# Editing a nanobody against a SinR family protein

Our target is a SinR family protein: MTVYSISYDLHDPGQDYEELHEEIKDFGAWWHHLESTWLVDTSSTASKIVDELSPHLDSNDELLVTRLSGSWASWGINDSGNDWLHEHL

We start from this nanobody, with both chains numbered sequentially: EVQLVESGGGVVQPGGSLRLSCAASGFTISSYGMYWYRQAAGIERELIASIGHRGRTNYVDSVKGRFTISRDNSENTMYLQMNSLRAEDTGLYYCAALDASRWYSGGAKYWGQGTLVTVSS

Predicted starting complex, target first:
């Protein structure tokens, strides 16, 4: 299993992005402590994540999925958020 | 009171099968991601399988094709079907739950007490 960072810019404030969020949460054990960045621990691939999330995006939106190497540091993240990072990265 | 209780562990020969259950009480699993961890003696526990609240499954390579995670929301229970068991599968198996309805992954993370699986000839 691999940890991916999922980052996006969503440009349609009238768009309901709830399905995007629910699909991200379904990919695996997830981390969400930044407004537009999620981490997921999953057996999926970056290209499959993009393919399955893109139907929930508008043509103006941007999405990037990046595999993490495991080195990390944080500022301002609460204990449960940091615990997740220790466990999964 | 919130509780996760694992059951189904035991002693089995190599090549055998076991089915683990993780029964939840005090909450409904329908909005939760559910996880199986394994801990061998002297080693940190490792996440081996997960199932999302919408049913997406993940497996580590060492169990992929042999183990099947599933959930039955009507029975409020998660399962792990373990086939083709090997000596290296021996360990304490824990279930865990994370509430997918929360903004942060730091929502309530519940743990069971573990069920022991021993694979020996």
């Amino acid at each position: 299993m691999t940890v991916y960072s999922i980052s996006y810019d969503l440009h349609d404030p009238g768009q309901d992005y709830e399905e995007l969020h629910e699909e991200i949460k379904d990919f695996g054990a997830w981390w969400h402590h930044l407004e537009s960045t999620w981490l997921v621990d999953t057996s999926s691939t970056a290209s499959k994540i993009v393919d399955e999330l893109s139907p929930h995006l508008d043509s103006n939106d941007e999405l990037l999925v990046t595999r993490l190497s495991g080195s990390w540091a944080s500022w301002g993240i609460n204990d449960s958020g940091n615990d997740w990072l220790h466990e999964h990265l | 009171e919130v509780q996760l209780v694992e059951s189904g562990g035991g002693v089995v020969q190599p090549g055998g099968s076991l089915r683990l259950s993780c029964a939840a009480s005090g909450f409904t699993i329908s909005s939760y991601g559910m996880y199986w961890y394994r801990q061998a003696a002297g080693i940190e526990r490792e996440l081996i399988a997960s199932i999302g609240h919408r049913g997406r499954t993940n497996y580590v390579d060492s169990v992929k094709g042999r183990f099947t995670i599933s959930r039955d929301n009507s029975e409020n229970t998660m399962y792990l079907q373990m086939n083709s068991l090997r000596a290296e599968d021996t360990g304490l198996y824990y279930c865990a739950a994370l509430d997918a309805s929360r903004w942060y992954s730091g929502g309530a993370k519940y743990w069971g007490q573990g069920t022991l699986v021993t694979v020996s000839s």

Every structure and change in binding here is a computer prediction, not a laboratory measurement.

## The CDR2 and CDR3 loops

We begin with N58H in the binder's CDR2. Against the starting design, our first reference, predicted binding strongly favors the reference. N58 hydrogen-bonds to the target's T42 and S43 and to the backbone of F27 and S43, while resting against M1. The variant has no reliable modelled placement. Perhaps a ring fits this polar site less comfortably than a small amide.

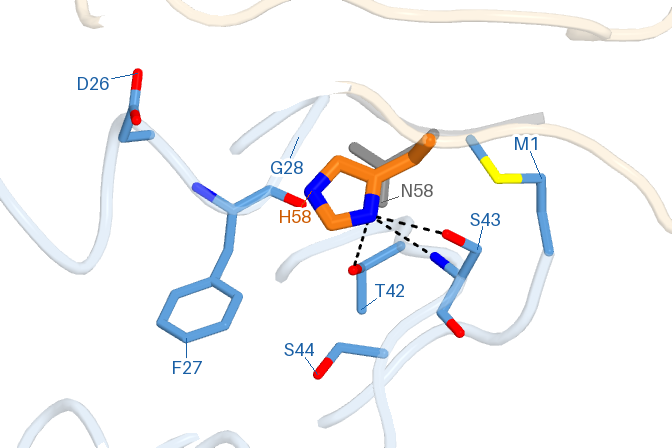
N58H near target M1, F27, T42 and S43, with the old side chain gray, the new one orange and target residues blue. Here and below, any dashes link polar atoms that lie close in one sampled model; the description keeps to bonds found in a majority of the models.

With G106D in CDR3, the binder may well bind more avidly, the prediction says. Glycine only grazes target H33 and S80, and aspartate adds just a brush with N78. Nearby, though, binder A100 settles against target K25, and binder S105 gains a hydrogen bond to the backbone of target H32, so the benefit may be indirect. This variant becomes the reference.

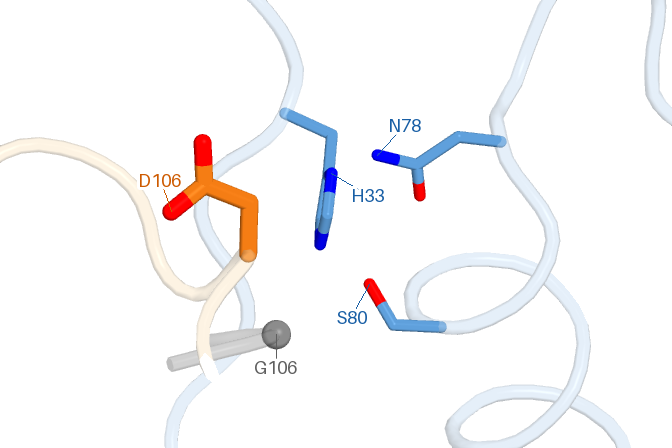
G106D beside target H33, N78 and S80.

After G52D in CDR2 and A100D in CDR3, predicted affinity is sharply reduced. In the reference, G52 lies just within reach of target D26, and A100 holds target K25 through packing and a backbone hydrogen bond. The variant cannot be placed with confidence. Either new carboxylate might be crowded or repelled, and we cannot separate them.

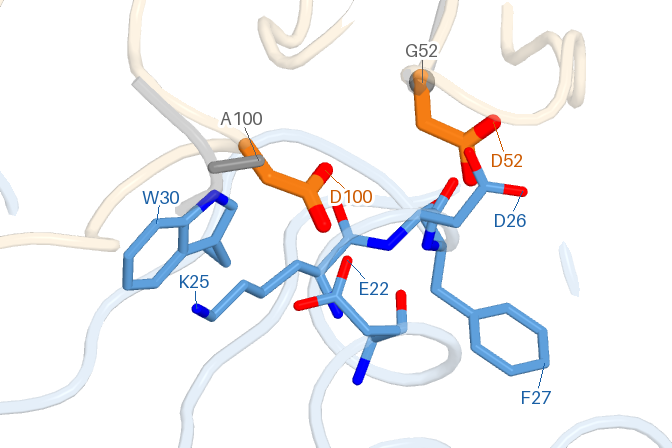
G52D and A100D laid onto the earlier pose, near target E22, K25, D26 and W30.

Where R54G is made in CDR2, computed affinity falls steeply. Arginine forms salt bridges with target E19 and E23 and lies against E22 and D26, all on one helix. Glycine keeps only the backbone hydrogen bond to D26. This acidic surface appears to want a long, positive side chain.

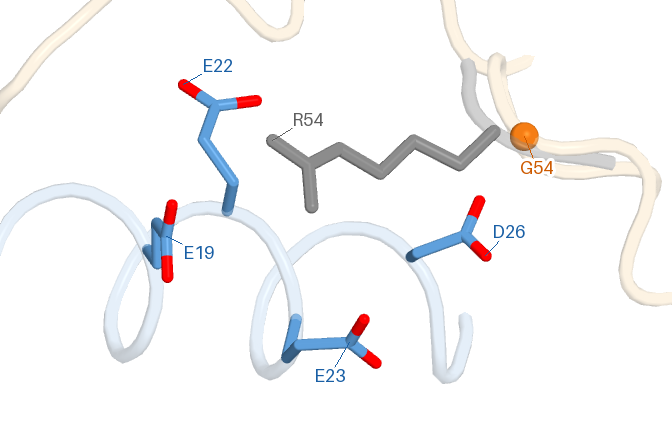
R54G facing target E19, E22, E23 and D26.

According to the structural model, H53R, one position earlier, greatly decreases binding. Histidine hydrogen-bonds to target E22 and nestles against E22, K25 and D26. Arginine makes a salt bridge with E22, but gives up that packing and brings its charge close to K25. Binder G55 and R56 also lose backbone hydrogen bonds to target D26. Here, fit seems to outweigh added charge.

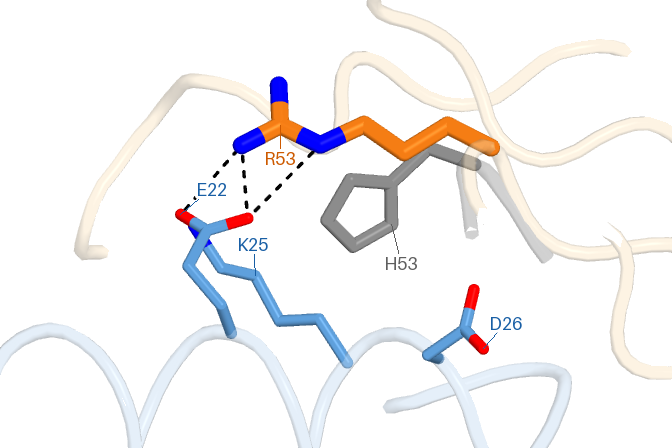
H53R among target E22, K25 and D26.

Now set G52K in CDR2 plus Y104F in CDR3 against the reference: in predicted binding, the reference is far ahead. A long lysine replaces the glycine beside target D26, while the ring leaning on target H32 loses its hydroxyl. Without a dependable structure, this pair cannot tell us which edit matters.

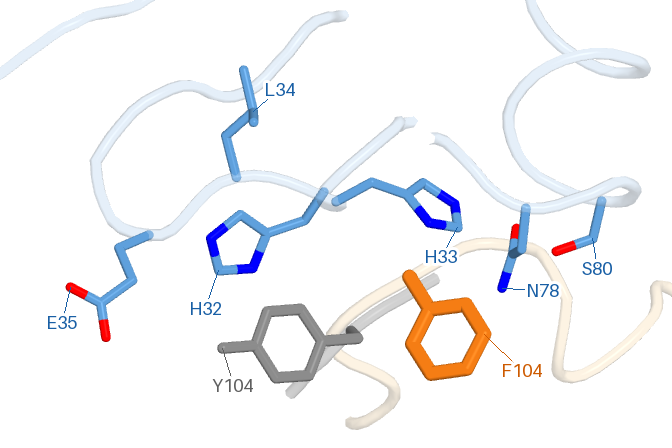
Y104F laid onto the earlier pose, near target H32, H33, L34 and E35.

With S105L in CDR3, the binder is expected to bind less avidly. Serine sits against target W30 and hydrogen-bonds with H32 and H33, using both its hydroxyl and its backbone. Leucine merely skims the two histidines. Bulkier and lacking a hydroxyl, it probably keeps this stretch of loop from lying close.

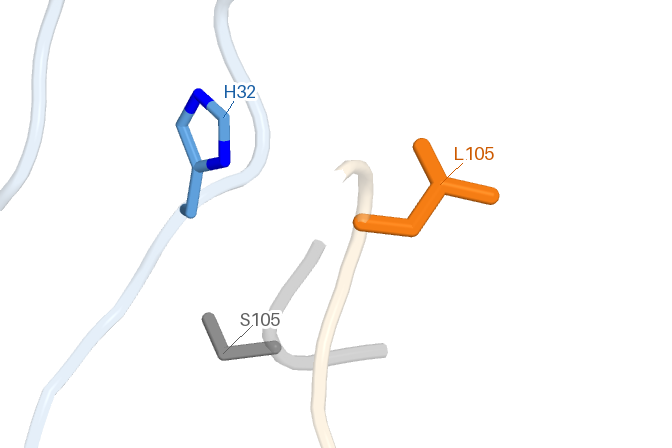
S105L by target H32, with the old binder laid onto the new pose.

## Around the edges of the loops

Modelled affinity after S31D in CDR1 and D106G in CDR3 is reduced. Binder position 31 has no lasting contact in either form. Glycine at 106 makes a backbone hydrogen bond to target H33, but the S105 side chain loses its bonds to target H32 and H33, and A100 stops packing against target K25. That fits with undoing G106D, although S31D may contribute.

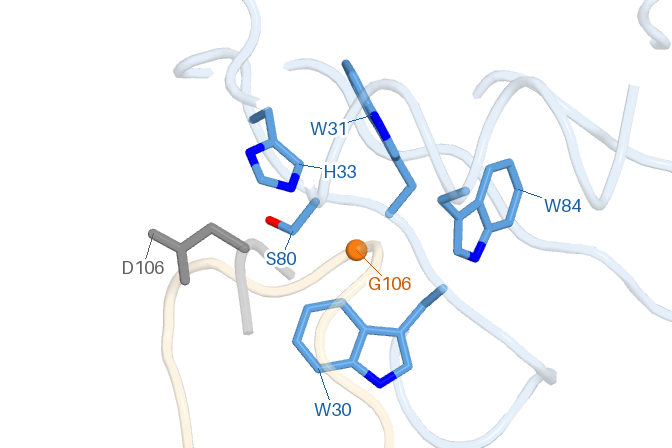
D106G near target W30, H33 and S80, with the old binder laid onto the new pose.

Where A108S is made in CDR3, predicted affinity is essentially preserved. Alanine has no regular partner, and serine only brushes target S80. Binder S105 loses its hydrogen bond to the backbone of target H32, suggesting that this bond alone is not decisive. We keep the reference.

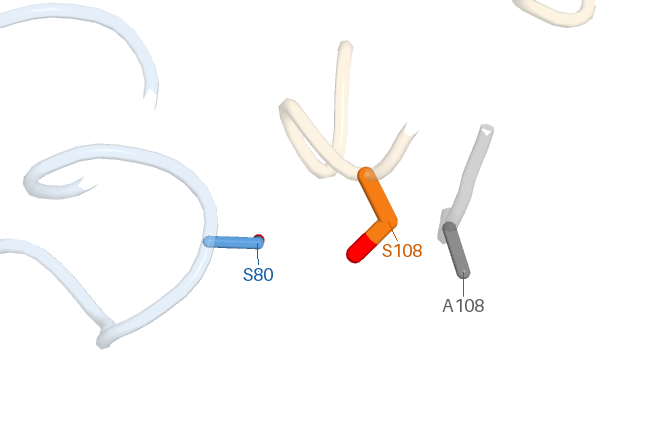
A108S next to target S80.

The model says that S50D with G55T, both in CDR2, greatly decreases binding. S50 lightly touches target M1 and G28, and the G55 backbone hydrogen-bonds to target D26. No trustworthy arrangement emerges for the variant, so crowding or a strained loop can only be guesses.

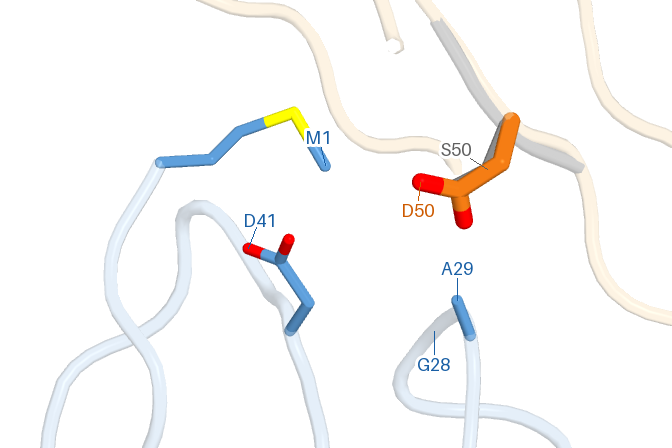
S50D laid onto the earlier pose, near target M1, G28, A29 and D41.

## The target's strands and their surroundings

Compare L98Q in CDR3 with the reference, and the advantage in predicted binding goes to the variant. Leucine simply rests on target W30. Glutamine keeps that contact and hydrogen-bonds to the W30 backbone, plausibly satisfying an exposed polar group on the strand. The framework adjusts too: binder Y37 meets target H88, R45 forms a salt bridge with target E87, and L47 touches target D41, though some hydrogen bonds elsewhere disappear. Our reference now carries G106D and L98Q.

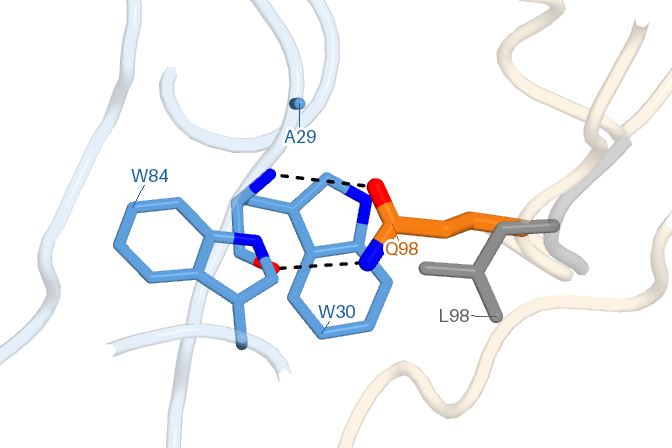
L98Q beside target A29, W30 and W84.

With N58H tried on this new reference, the prediction is that the binder may well bind less avidly. This time we can inspect the contacts. Histidine retains hydrogen bonds to target F27, T42 and S43 but no longer packs against M1 or T42. Asparagine's advantage may therefore lie in its shape.

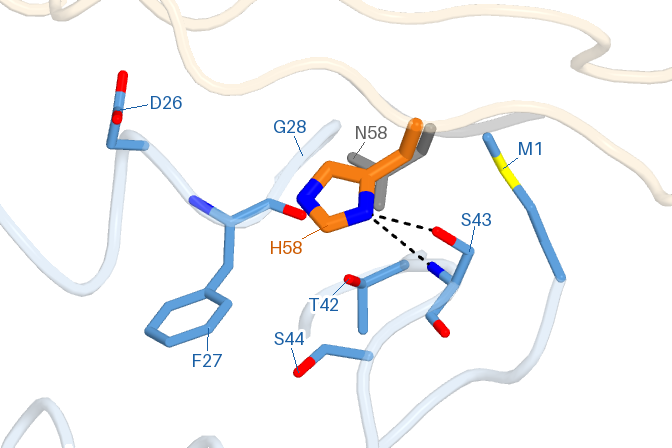
N58H among target M1, F27, T42 and S43.

Computed affinity after R54K in CDR2 is about unchanged, so the reference stands. Lysine loses the packing against target E22, yet keeps the salt bridges to E19 and E23 and the contacts with D26. Taken with the glycine variant, this suggests that charge and reach are what count.

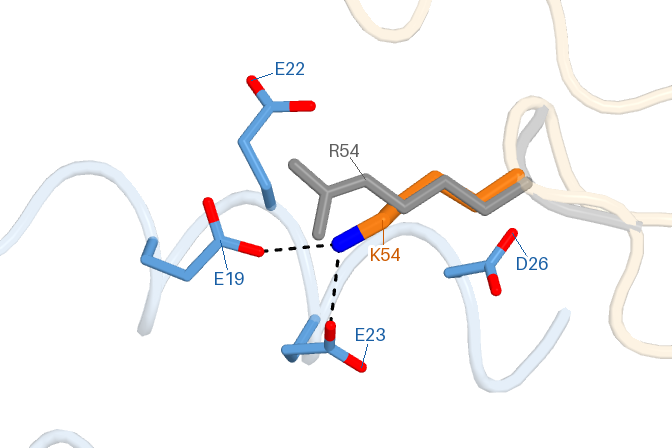
R54K facing target E19, E22, E23 and D26.

Where D106R reverses a charge in CDR3, expected affinity holds roughly level. In this reference, aspartate hydrogen-bonds to target S80 and, through its backbone, to H33. Arginine lies along target W31, H33, S80 and G81 and bonds to H33, while other binder contacts come and go. The position apparently accepts either charge. We stay with aspartate.

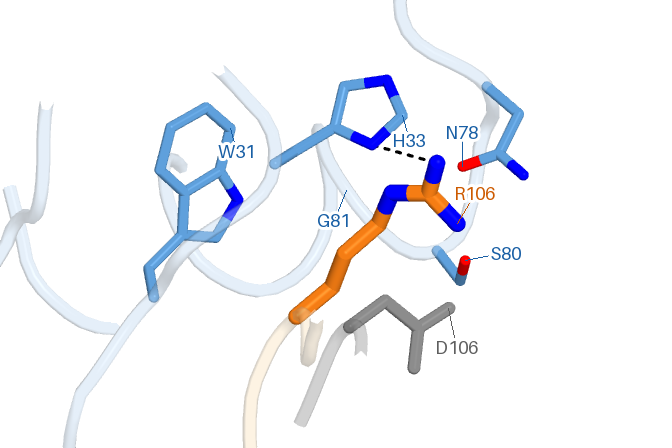
D106R near target W31, H33, S80 and G81, with the old binder laid onto the new pose.

According to the model, Y35T in CDR1 decreases binding by a wide margin. Tyrosine reaches target A29, whereas threonine makes no sustained contact. The framework also loses packing, Y37 against target H88 and L47 against target D41. The large ring probably fills a space that threonine cannot.

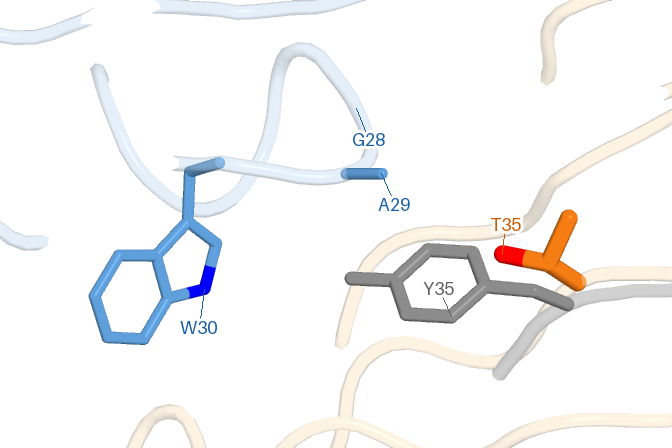
Y35T opposite target G28, A29 and W30.

## The target's acidic helix and histidine loop

For G52K alone in CDR2 versus the reference, predicted binding heavily favors the reference. Glycine hardly touches target D26, yet with lysine the model finds no convincing placement. Variants carrying either charge here have now fared badly, which points to a lack of room or a backbone shape that needs glycine.

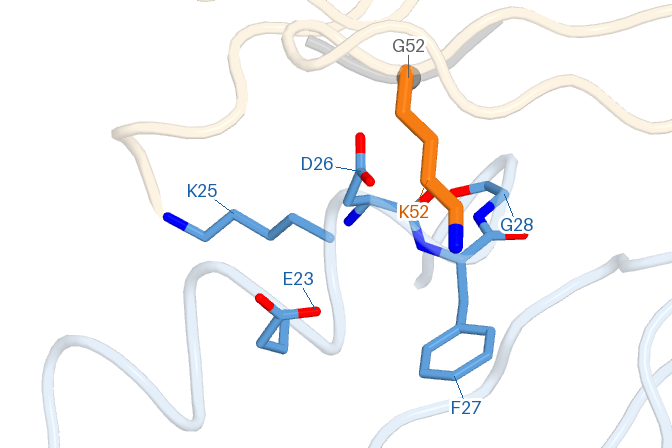
G52K laid onto the earlier pose, near target K25, D26, F27 and G28.

With R56D in CDR2 and K109L in CDR3, the binder is predicted to bind far less avidly. R56 forms salt bridges with target E23, D26 and E52; aspartate removes them and puts negative charge beside E23 and D26. Binder position 109 trades a hydrogen bond to target H88 for contact with A29. Repulsion is a plausible explanation, but neither edit is tested alone.

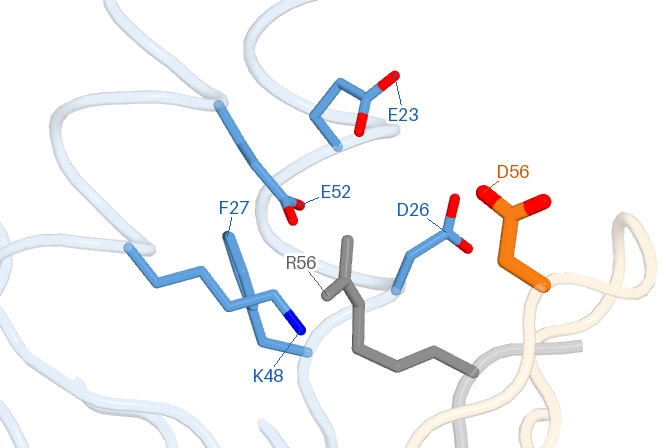
R56D among target E23, D26, F27, K48 and E52.

Predicted affinity after W103L and Y104W in CDR3 is improved. In the reference, W103 leans only on target H21, and Y104 has no steady partner. Now L103 fits against target H21, H32 and W38, with a backbone hydrogen bond to H32, while W104 spreads across target H32, H33, L34 and E35. Binder S105 also gains contacts with target W30 and H32. A smaller side chain beside a broader ring may follow this surface better, though the credit belongs to the pair. Both enter the reference.

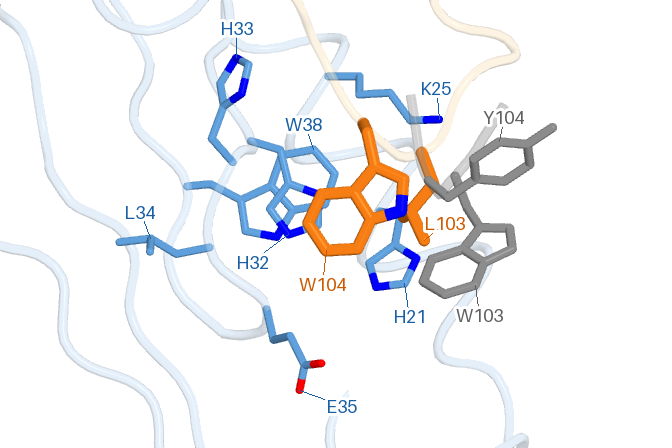
W103L and Y104W against target H21, H32, H33, L34, E35 and W38.

Where R54K in CDR2 is made together with G107A in CDR3, modelled affinity is roughly preserved. Lysine keeps the salt bridge to target E23 and the contacts with D26, but lets go of E19 and E22. Binder position 107 swaps faint contact with target W30 and W84 for faint contact with S80. Neither edit is carried forward.

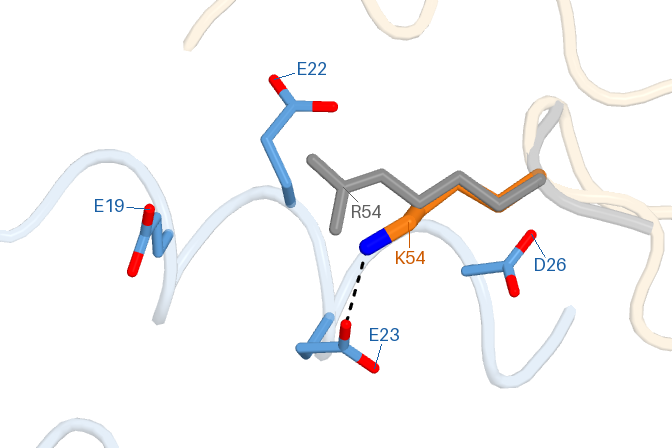
R54K alongside target E19, E22, E23 and D26.

## The whole interface

The best design overall carries L98Q, W103L, Y104W and G106D. It is predicted to bind far better than the start, with a confidently modelled interface.

Here is its sequence: EVQLVESGGGVVQPGGSLRLSCAASGFTISSYGMYWYRQAAGIERELIASIGHRGRTNYVDSVKGRFTISRDNSENTMYLQMNSLRAEDTGLYYCAAQDASRLWSDGAKYWGQGTLVTVSS

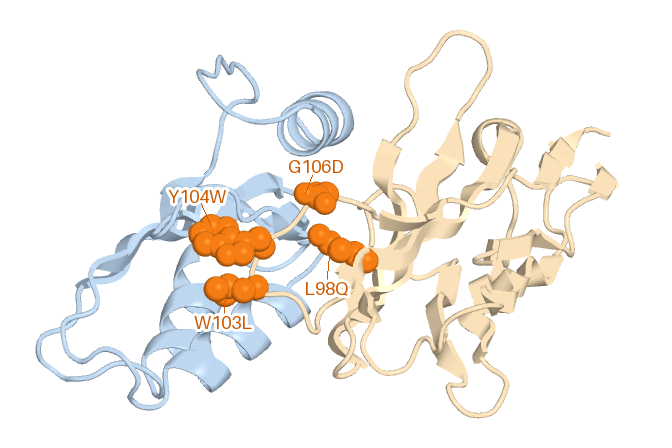
The final complex, with the target pale blue, the binder pale orange and side chains that differ from the start as orange spheres.

So what does this target want? Along its acidic helix, the predictions favor long, positive side chains in the binder's CDR2: arginine or lysine at 54 and, judging from contacts and a paired edit, arginine at 56. Around them, they favor a close fit, with glycine at 52, histidine at 53 and asparagine at 58.

Along the target's strand at A29 and W30, they favor a large aromatic at binder position 35 and a hydrogen-bonding amide at 98. Near target H32 and H33, they favor leucine at binder position 103 paired with tryptophan at 104, a small polar serine at 105, and aspartate or arginine over glycine at 106.

They argue against adding bulk at binder position 52, shortening 35 or 54, and putting a large nonpolar residue at 105. Every variant adding an acid to CDR2 also fares badly, though each carries a second edit. Even on this acidic surface, the predictions favor positive charge only where the side chain also fits.